A phenylalanine at the end of a helix was the most distinctive residue of the site, offering a binder both an aromatic ring to lean on and an accessible stretch of backbone for hydrogen bonding. It belonged to the DNA-binding helix-turn-helix domain of an AraC-type transcriptional regulator from Synechococcaceae, and the binder was a nanobody of 112 residues. Every structure and every shift in binding described here was computed, and none was measured.

The target sequence was: MQIIVKVREYFGLHFQESIDLSQLPALLGISQDCLDLSFMQARGISLSQALQEFRLNKLFAALTDQPRQGLGHAIEACGLSQTKGVVAQFEHAFGIEMPLFMLTCRRAADDRLFRQDHPNSDALVLPT

The starting nanobody, numbered sequentially and not by an antibody scheme, was: EVQLVESGGGLVQAGGSLRLSCVASGITLGNYFMAWYRQPPGNERDWVATIFIGIIRYADSVKGRFTVSRDNAKNTLYLQMNSLEPEDTATYYCWDPERDIWGQGTLVTVSS

In the starting model that phenylalanine, target Phe94, met the binder's Phe33 in CDR1 and Trp95 and Pro97 in CDR3, while its backbone formed a hydrogen bond with binder Thr50. Target Phe60 shared this aromatic patch. Elsewhere, CDR2 lay against the target's loop residues Ile96 and Glu97 and the helix that followed them. Each variant was made from the baseline, the best design up to that point, and compared with it.

Arg57Gln, in CDR2, was predicted to be deleterious. The arginine had formed a salt bridge with target Glu97. Glutamine can donate hydrogen bonds but has no charge, so the loss of the ion pair was a likely cause. The variant could not be placed on the target with confidence, and the starting design remained the baseline.

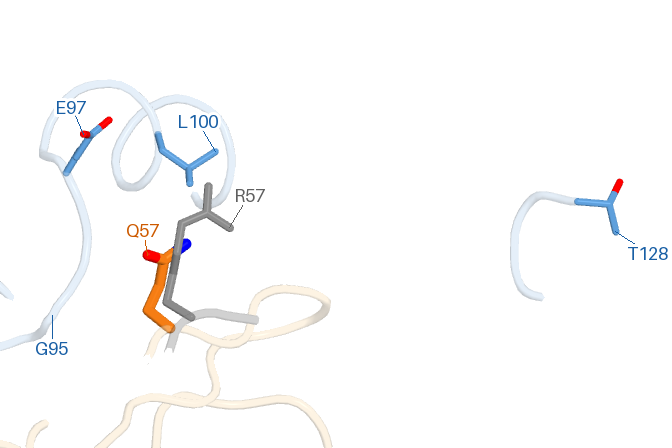
Arg57Gln is shown with the old side chain in gray, the new one in orange, and target Gly95, Glu97, Leu100 and Thr128 in blue. These views use one predicted model apiece and draw its polar contacts as dashes; the description keeps to bonds found in a majority of the models.

With Pro97Gly, in CDR3, the modelled interaction got weaker. The proline ring had rested against target Phe60 and Phe94, and no reliable arrangement emerged without it. Glycine removes the ring's nonpolar surface and frees a backbone that proline restrains, and either effect could have accounted for the loss.

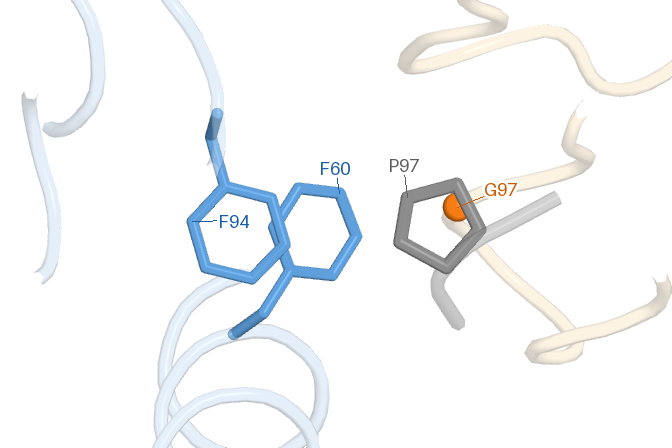
Pro97Gly is overlaid on the earlier design's pose, beside target Phe60 and Phe94.

The CDR2 change Ile55Arg was inferior by the score. Isoleucine had sat against target Ile96 and Leu100, a match between aliphatic side chains. Where the arginine would lie was uncertain, but a long, charged group was probably a poor partner for this nonpolar surface, since burying it means stripping away tightly held water.

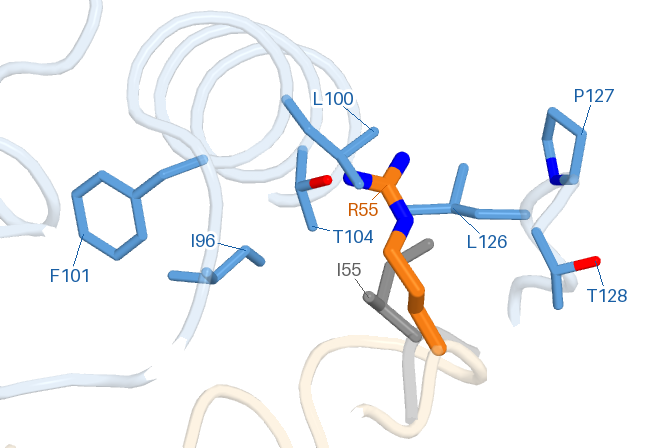
Ile55Arg is overlaid on the earlier design's pose, among target residues including Ile96, Leu100, Phe101 and Thr104.

Gly54Gln, also in CDR2, was predicted to be beneficial and entered the baseline. The glycine had only grazed Leu126 and Thr128 in the target's tail, and the glutamine made no persistent contact with the target at this stage. The contacts therefore did not explain the gain.

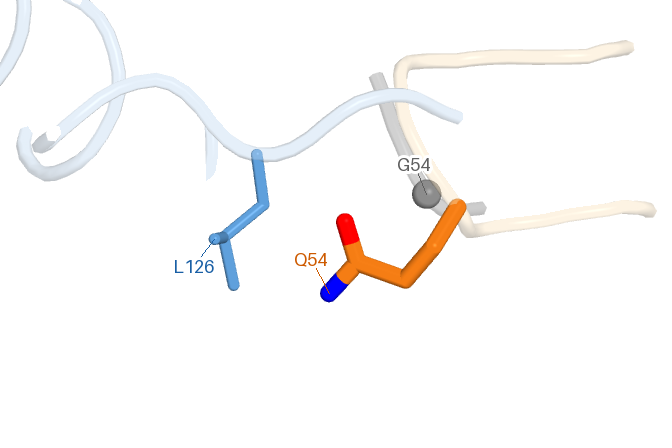
Gly54Gln is shown with target Leu126.

Arg57Glu was expected to give a far weaker binder. In the new baseline, binder Arg57 lay against target Gly95 as well as pairing with Glu97. Reversing the charge would replace that attraction with repulsion between carboxylates, a plausible reading, although the variant yielded no dependable structure in which to see it.

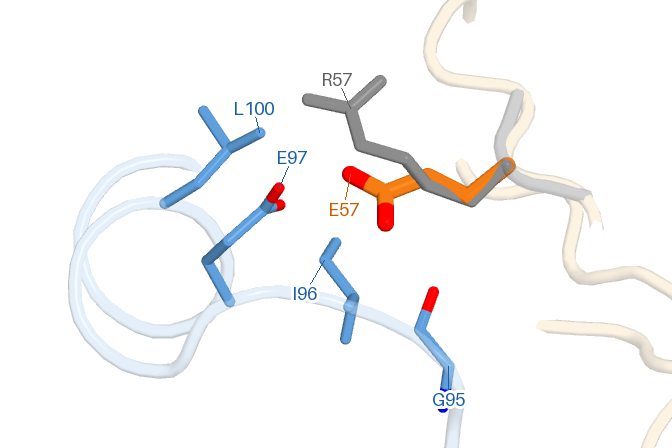
Arg57Glu is overlaid on the earlier design's pose, with target Gly95, Ile96, Glu97 and Leu100.

At the same position, Arg57Asn was predicted to be severely damaging, and its placement on the target was unresolved. Asparagine is neutral, so a large loss did not require charge repulsion. Its short amide presumably supplied neither the positive charge for target Glu97 nor the length to lie along Gly95.

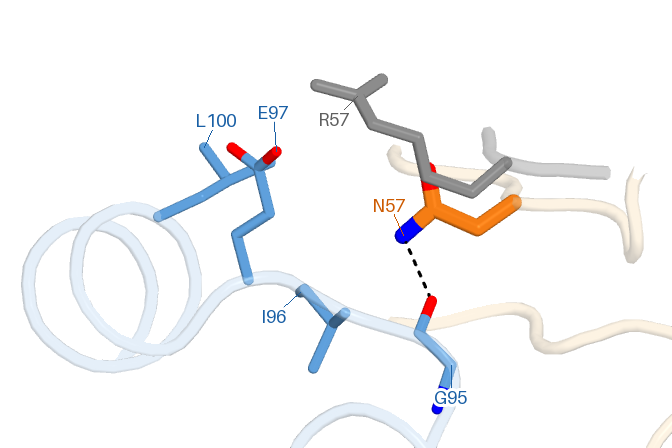
Arg57Asn is shown beside target Gly95, Ile96, Glu97 and Leu100.

The modelled interaction became much weaker with Phe33Asn in CDR1. The binder's phenyl ring had nestled against target Phe60 and Phe94, forming an aromatic cluster across the interface. No convincing complex was obtained with asparagine, which was probably too small and too polar to cover those rings.

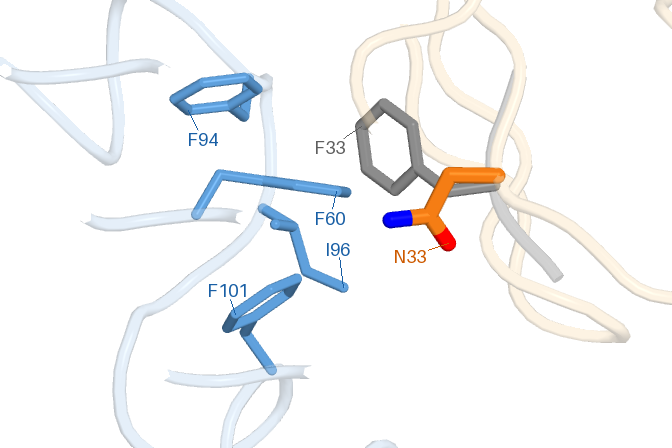
Phe33Asn is overlaid on the earlier design's pose, with target Phe60, Phe94, Ile96 and Phe101.

Pro97Val was far inferior by the score and left the binding geometry uncertain. Valine is nonpolar and close to proline in size, yet it did not stand in for the ring that had touched target Phe60 and Phe94. This suggested that proline's shape, or its hold on the CDR3 backbone, mattered beyond simple hydrophobicity.

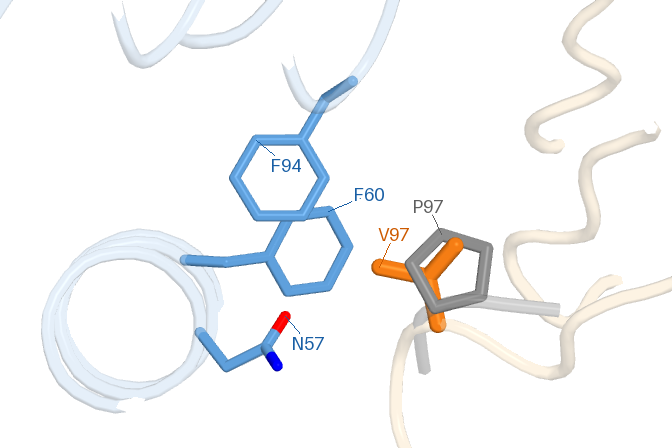
Pro97Val is shown with target Asn57, Phe60 and Phe94.

Pro97Leu was predicted to be deleterious, though less so than the valine. Leucine had more nonpolar surface than proline to offer target Phe60 and Phe94, but no trustworthy fit resulted. Smaller, similar and larger side chains had now all fallen short, consistent with a preference for the ring itself.

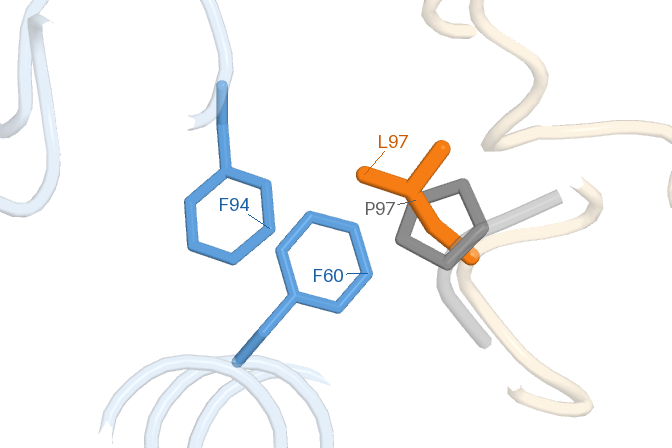
Pro97Leu is shown beside target Phe60 and Phe94.

The CDR2 variant Phe52Thr was expected to be a much weaker binder. In the baseline the phenylalanine spanned target Ile96, Phe101, Thr104 and Cys105, a largely nonpolar surface where loop met helix. The threonine's contacts could not be established, but such a short, partly polar side chain would probably have left much of that surface uncovered.

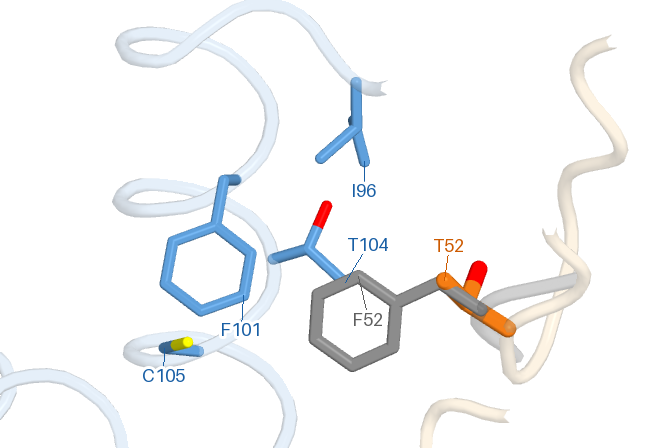
Phe52Thr is overlaid on the earlier design's pose, with target Ile96, Phe101, Thr104 and Cys105.

Tyr32Asp and Phe33Val, made together in CDR1, were predicted to be highly damaging. Binder Tyr32 had leaned on target Ala108 and Arg112, and Phe33 on target Phe60 and Phe94. An aspartate might in principle have paired with Arg112, but no well-defined complex appeared. Loss of broad aromatic surface was a reasonable explanation, although the damage could not be apportioned between the changes.

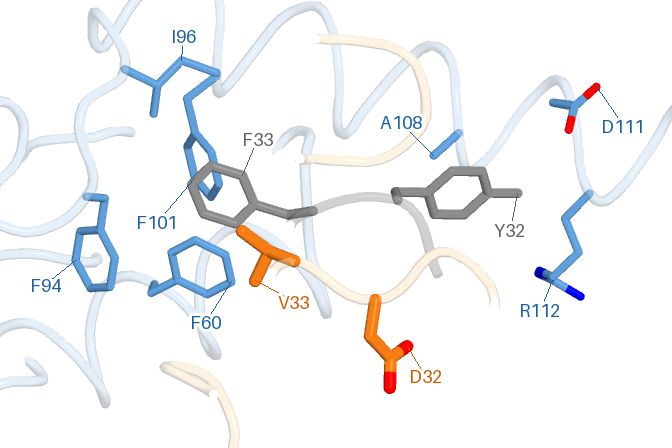
Tyr32Asp and Phe33Val are shown with target residues including Phe60, Phe94, Ala108 and Arg112.

Arg57Asp made the modelled interaction far weaker, with no settled position for the binder. Aspartate is both short and negative, and so seemed doubly unsuited to replace the contacts with target Gly95 and Glu97. Every replacement tried here, amide or acid, had removed the positive charge, which pointed to the salt bridge as the common factor.

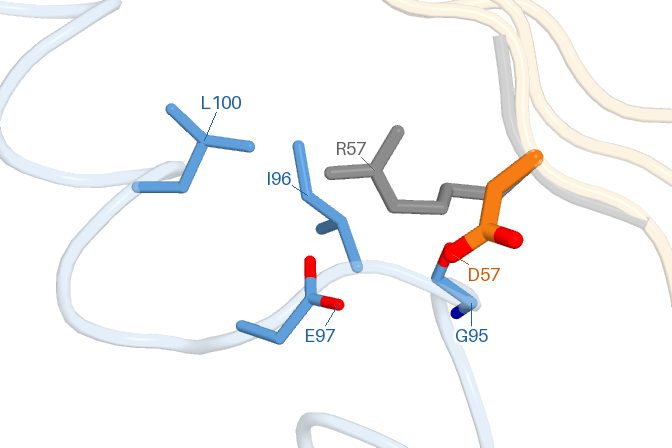
Arg57Asp is overlaid on the earlier design's pose, beside target Gly95, Ile96, Glu97 and Leu100.

A variant combining Phe33Leu in CDR1 with Thr50Ser in CDR2 was far inferior by the score. Both original residues had engaged target Phe94, one by packing that extended to Phe60 and the other by a hydrogen bond to the backbone. Leucine kept the nonpolar character and serine the hydroxyl, yet the complex could not be modelled reliably. Exact shape seemed to matter here, though neither change was tested alone.

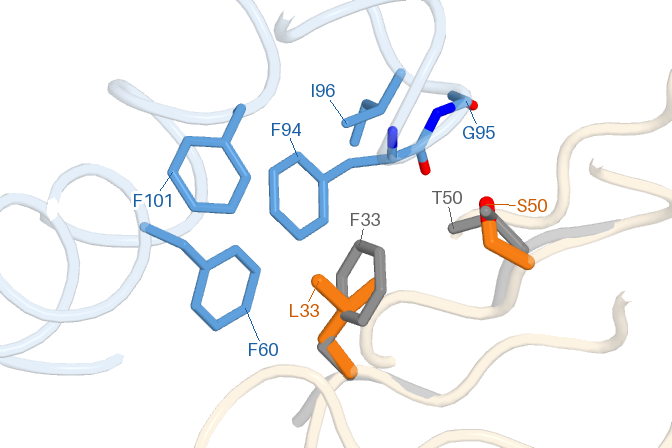
Phe33Leu and Thr50Ser are overlaid on the earlier design's pose, with target residues including Phe60, Phe94 and Gly95.

Ile53Trp in CDR2 and Asp100Glu in CDR3 were together predicted to be advantageous, and both were carried forward. The isoleucine had touched target Thr104, whereas the larger indole reached along the helix to Ala108 and Asp111 as well. The glutamate kept the aspartate's salt bridge with target Arg8 but, in this model, lacked its hydrogen bond to target Asn57. Wider coverage of the helix may have helped, but the gain could be assigned only to the pair.

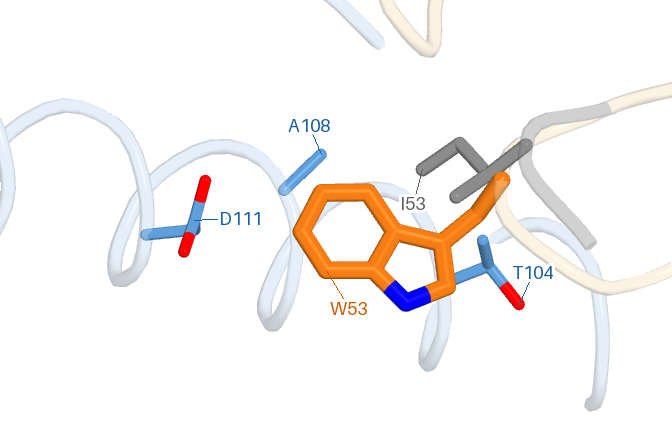
Ile53Trp is shown with target Thr104, Ala108 and Asp111.

With Glu98Lys in CDR3 the modelled interaction got stronger, and the lysine joined the baseline. The glutamate had formed a hydrogen bond with target Thr64. Lysine instead lay against target Phe60 and made a salt bridge with Asp65. Its methylene chain and positive tip appeared to suit a spot where an aromatic ring lay near an acid, which may also have disfavored the original negative charge.

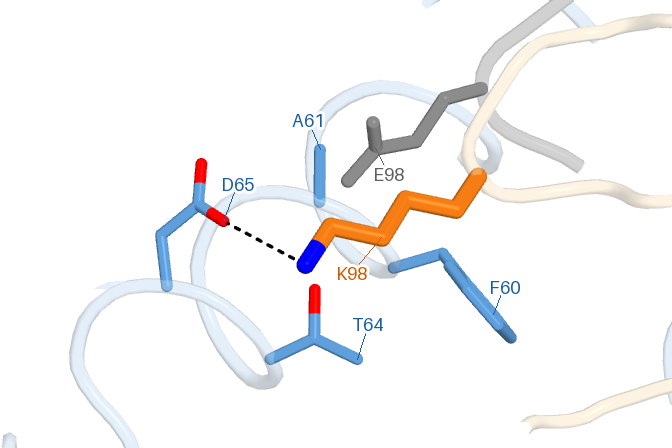
Glu98Lys is shown with target Phe60, Ala61, Thr64 and Asp65.

Thr50His, in CDR2, was predicted to be strongly deleterious. The threonine had been hydrogen-bonded to the backbone of target Phe94, and the variant had no secure placement. Histidine can form hydrogen bonds too, but a backbone partner has little freedom to adjust, and the bulkier imidazole probably could not meet it without crowding its surroundings.

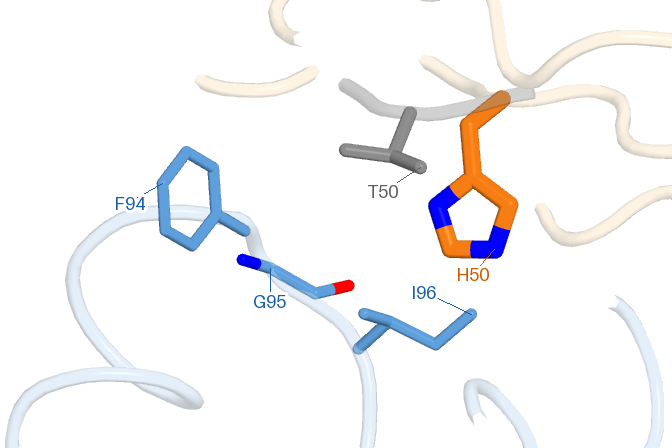
Thr50His is shown beside target Phe94, Gly95 and Ile96.

Phe33Tyr was expected to give a stronger binder and was retained. The ring stayed against target Phe60 and Phe94, and the tyrosine added a hydrogen bond to the Phe94 backbone. Nearby, binder Asn31 gained packing against target Ala108 and hydrogen bonds to its backbone and to Asp111, while binder Arg57 lost touch with target Gly95. Unlike asparagine, valine or leucine, tyrosine preserved the aromatic cluster, and the benefit plausibly came from the polar contacts added around it.

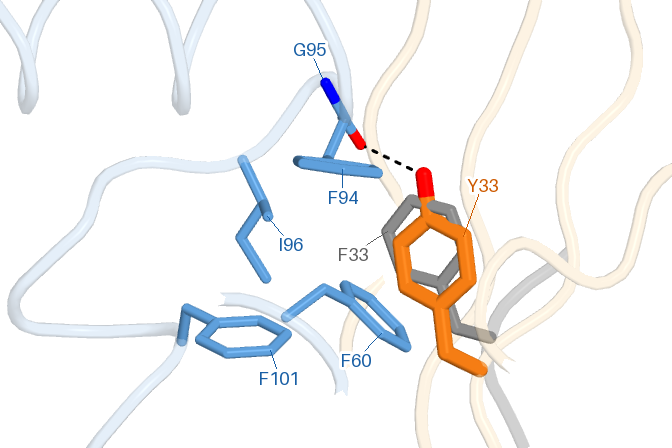
Phe33Tyr is shown with target Phe60, Phe94, Gly95, Ile96 and Phe101.

Tyr32Pro, in CDR1, was predicted to be damaging and was not kept. The tyrosine had both lain against target Arg112 and formed a hydrogen bond with it, whereas proline held no lasting contact. Binder Asn31 also lost its interactions with target Ala108 and Asp111, suggesting that proline had altered the loop. New contacts from binder Phe52 to target Ile96 and from binder Lys98 to target Thr64 evidently did not compensate.

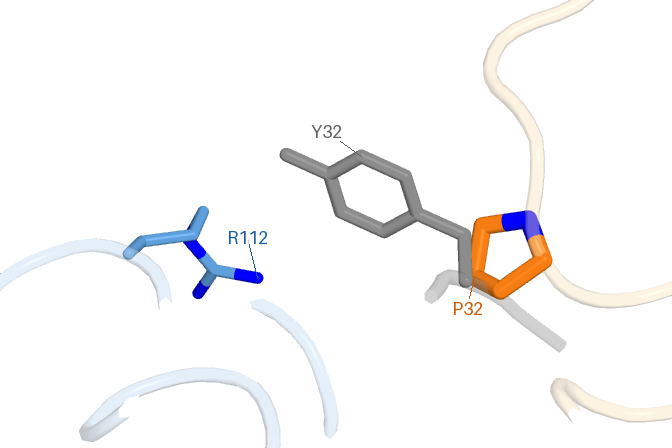
Tyr32Pro is shown with target Arg112.

The best design overall was thus the baseline reached with Phe33Tyr, which also carried Ile53Trp, Gly54Gln, Glu98Lys and Asp100Glu. It was far superior to the starting nanobody by the score, and its interface was predicted with confidence. Its sequence was: EVQLVESGGGLVQAGGSLRLSCVASGITLGNYYMAWYRQPPGNERDWVATIFWQIIRYADSVKGRFTVSRDNAKNTLYLQMNSLEPEDTATYYCWDPKREIWGQGTLVTVSS

The final model differed in some details from the intermediate ones. Binder Gln54 formed a hydrogen bond to the backbone of target Leu126, and binder Glu100 reached target Asn57 as well as Arg8. Binder Trp53 lay against target Thr104, Arg107, Ala108 and Leu126.

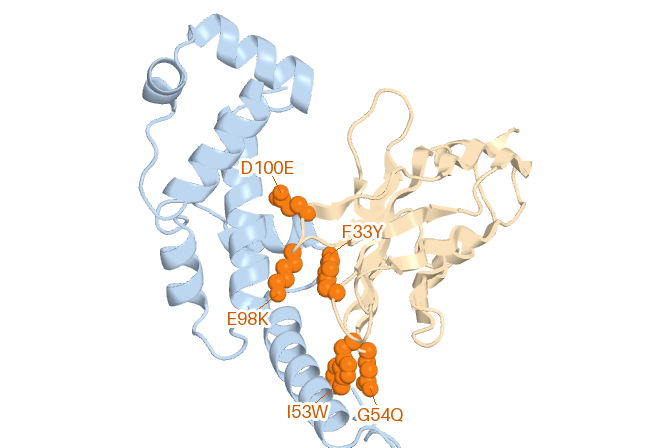
The whole final complex is shown with the target in pale blue, the binder in pale orange and the side chains that differ from the start as orange spheres.

Taken together, the predictions favored a binder that surrounded target Phe94 and Phe60 with rings and satisfied the adjacent backbone. On the binder this meant tyrosine at position 33, proline at 97 and a compact threonine at 50, accompanied by Trp95 and the framework residues Tyr37 and Trp47, which were never varied. Along the helix bearing target Thr104, the favored binder residues were an aromatic at 52, a nonpolar side chain at 55 and tryptophan at 53, the last tested only alongside Glu100. Glutamine was preferred to glycine at 54, and binder Asn31 and Tyr32 supplied polar contacts around target Arg112.

Around this core the predictions favored long side chains of complementary charge: binder Arg57 for target Glu97, binder Lys98 for target Asp65 and binder Glu100 for target Arg8. They disfavored trading the binder's aromatic rings at 32, 33 or 52 for smaller groups, replacing its proline at 97, and introducing bulk at 50, a positive charge at 55, or an amide or acid at 57.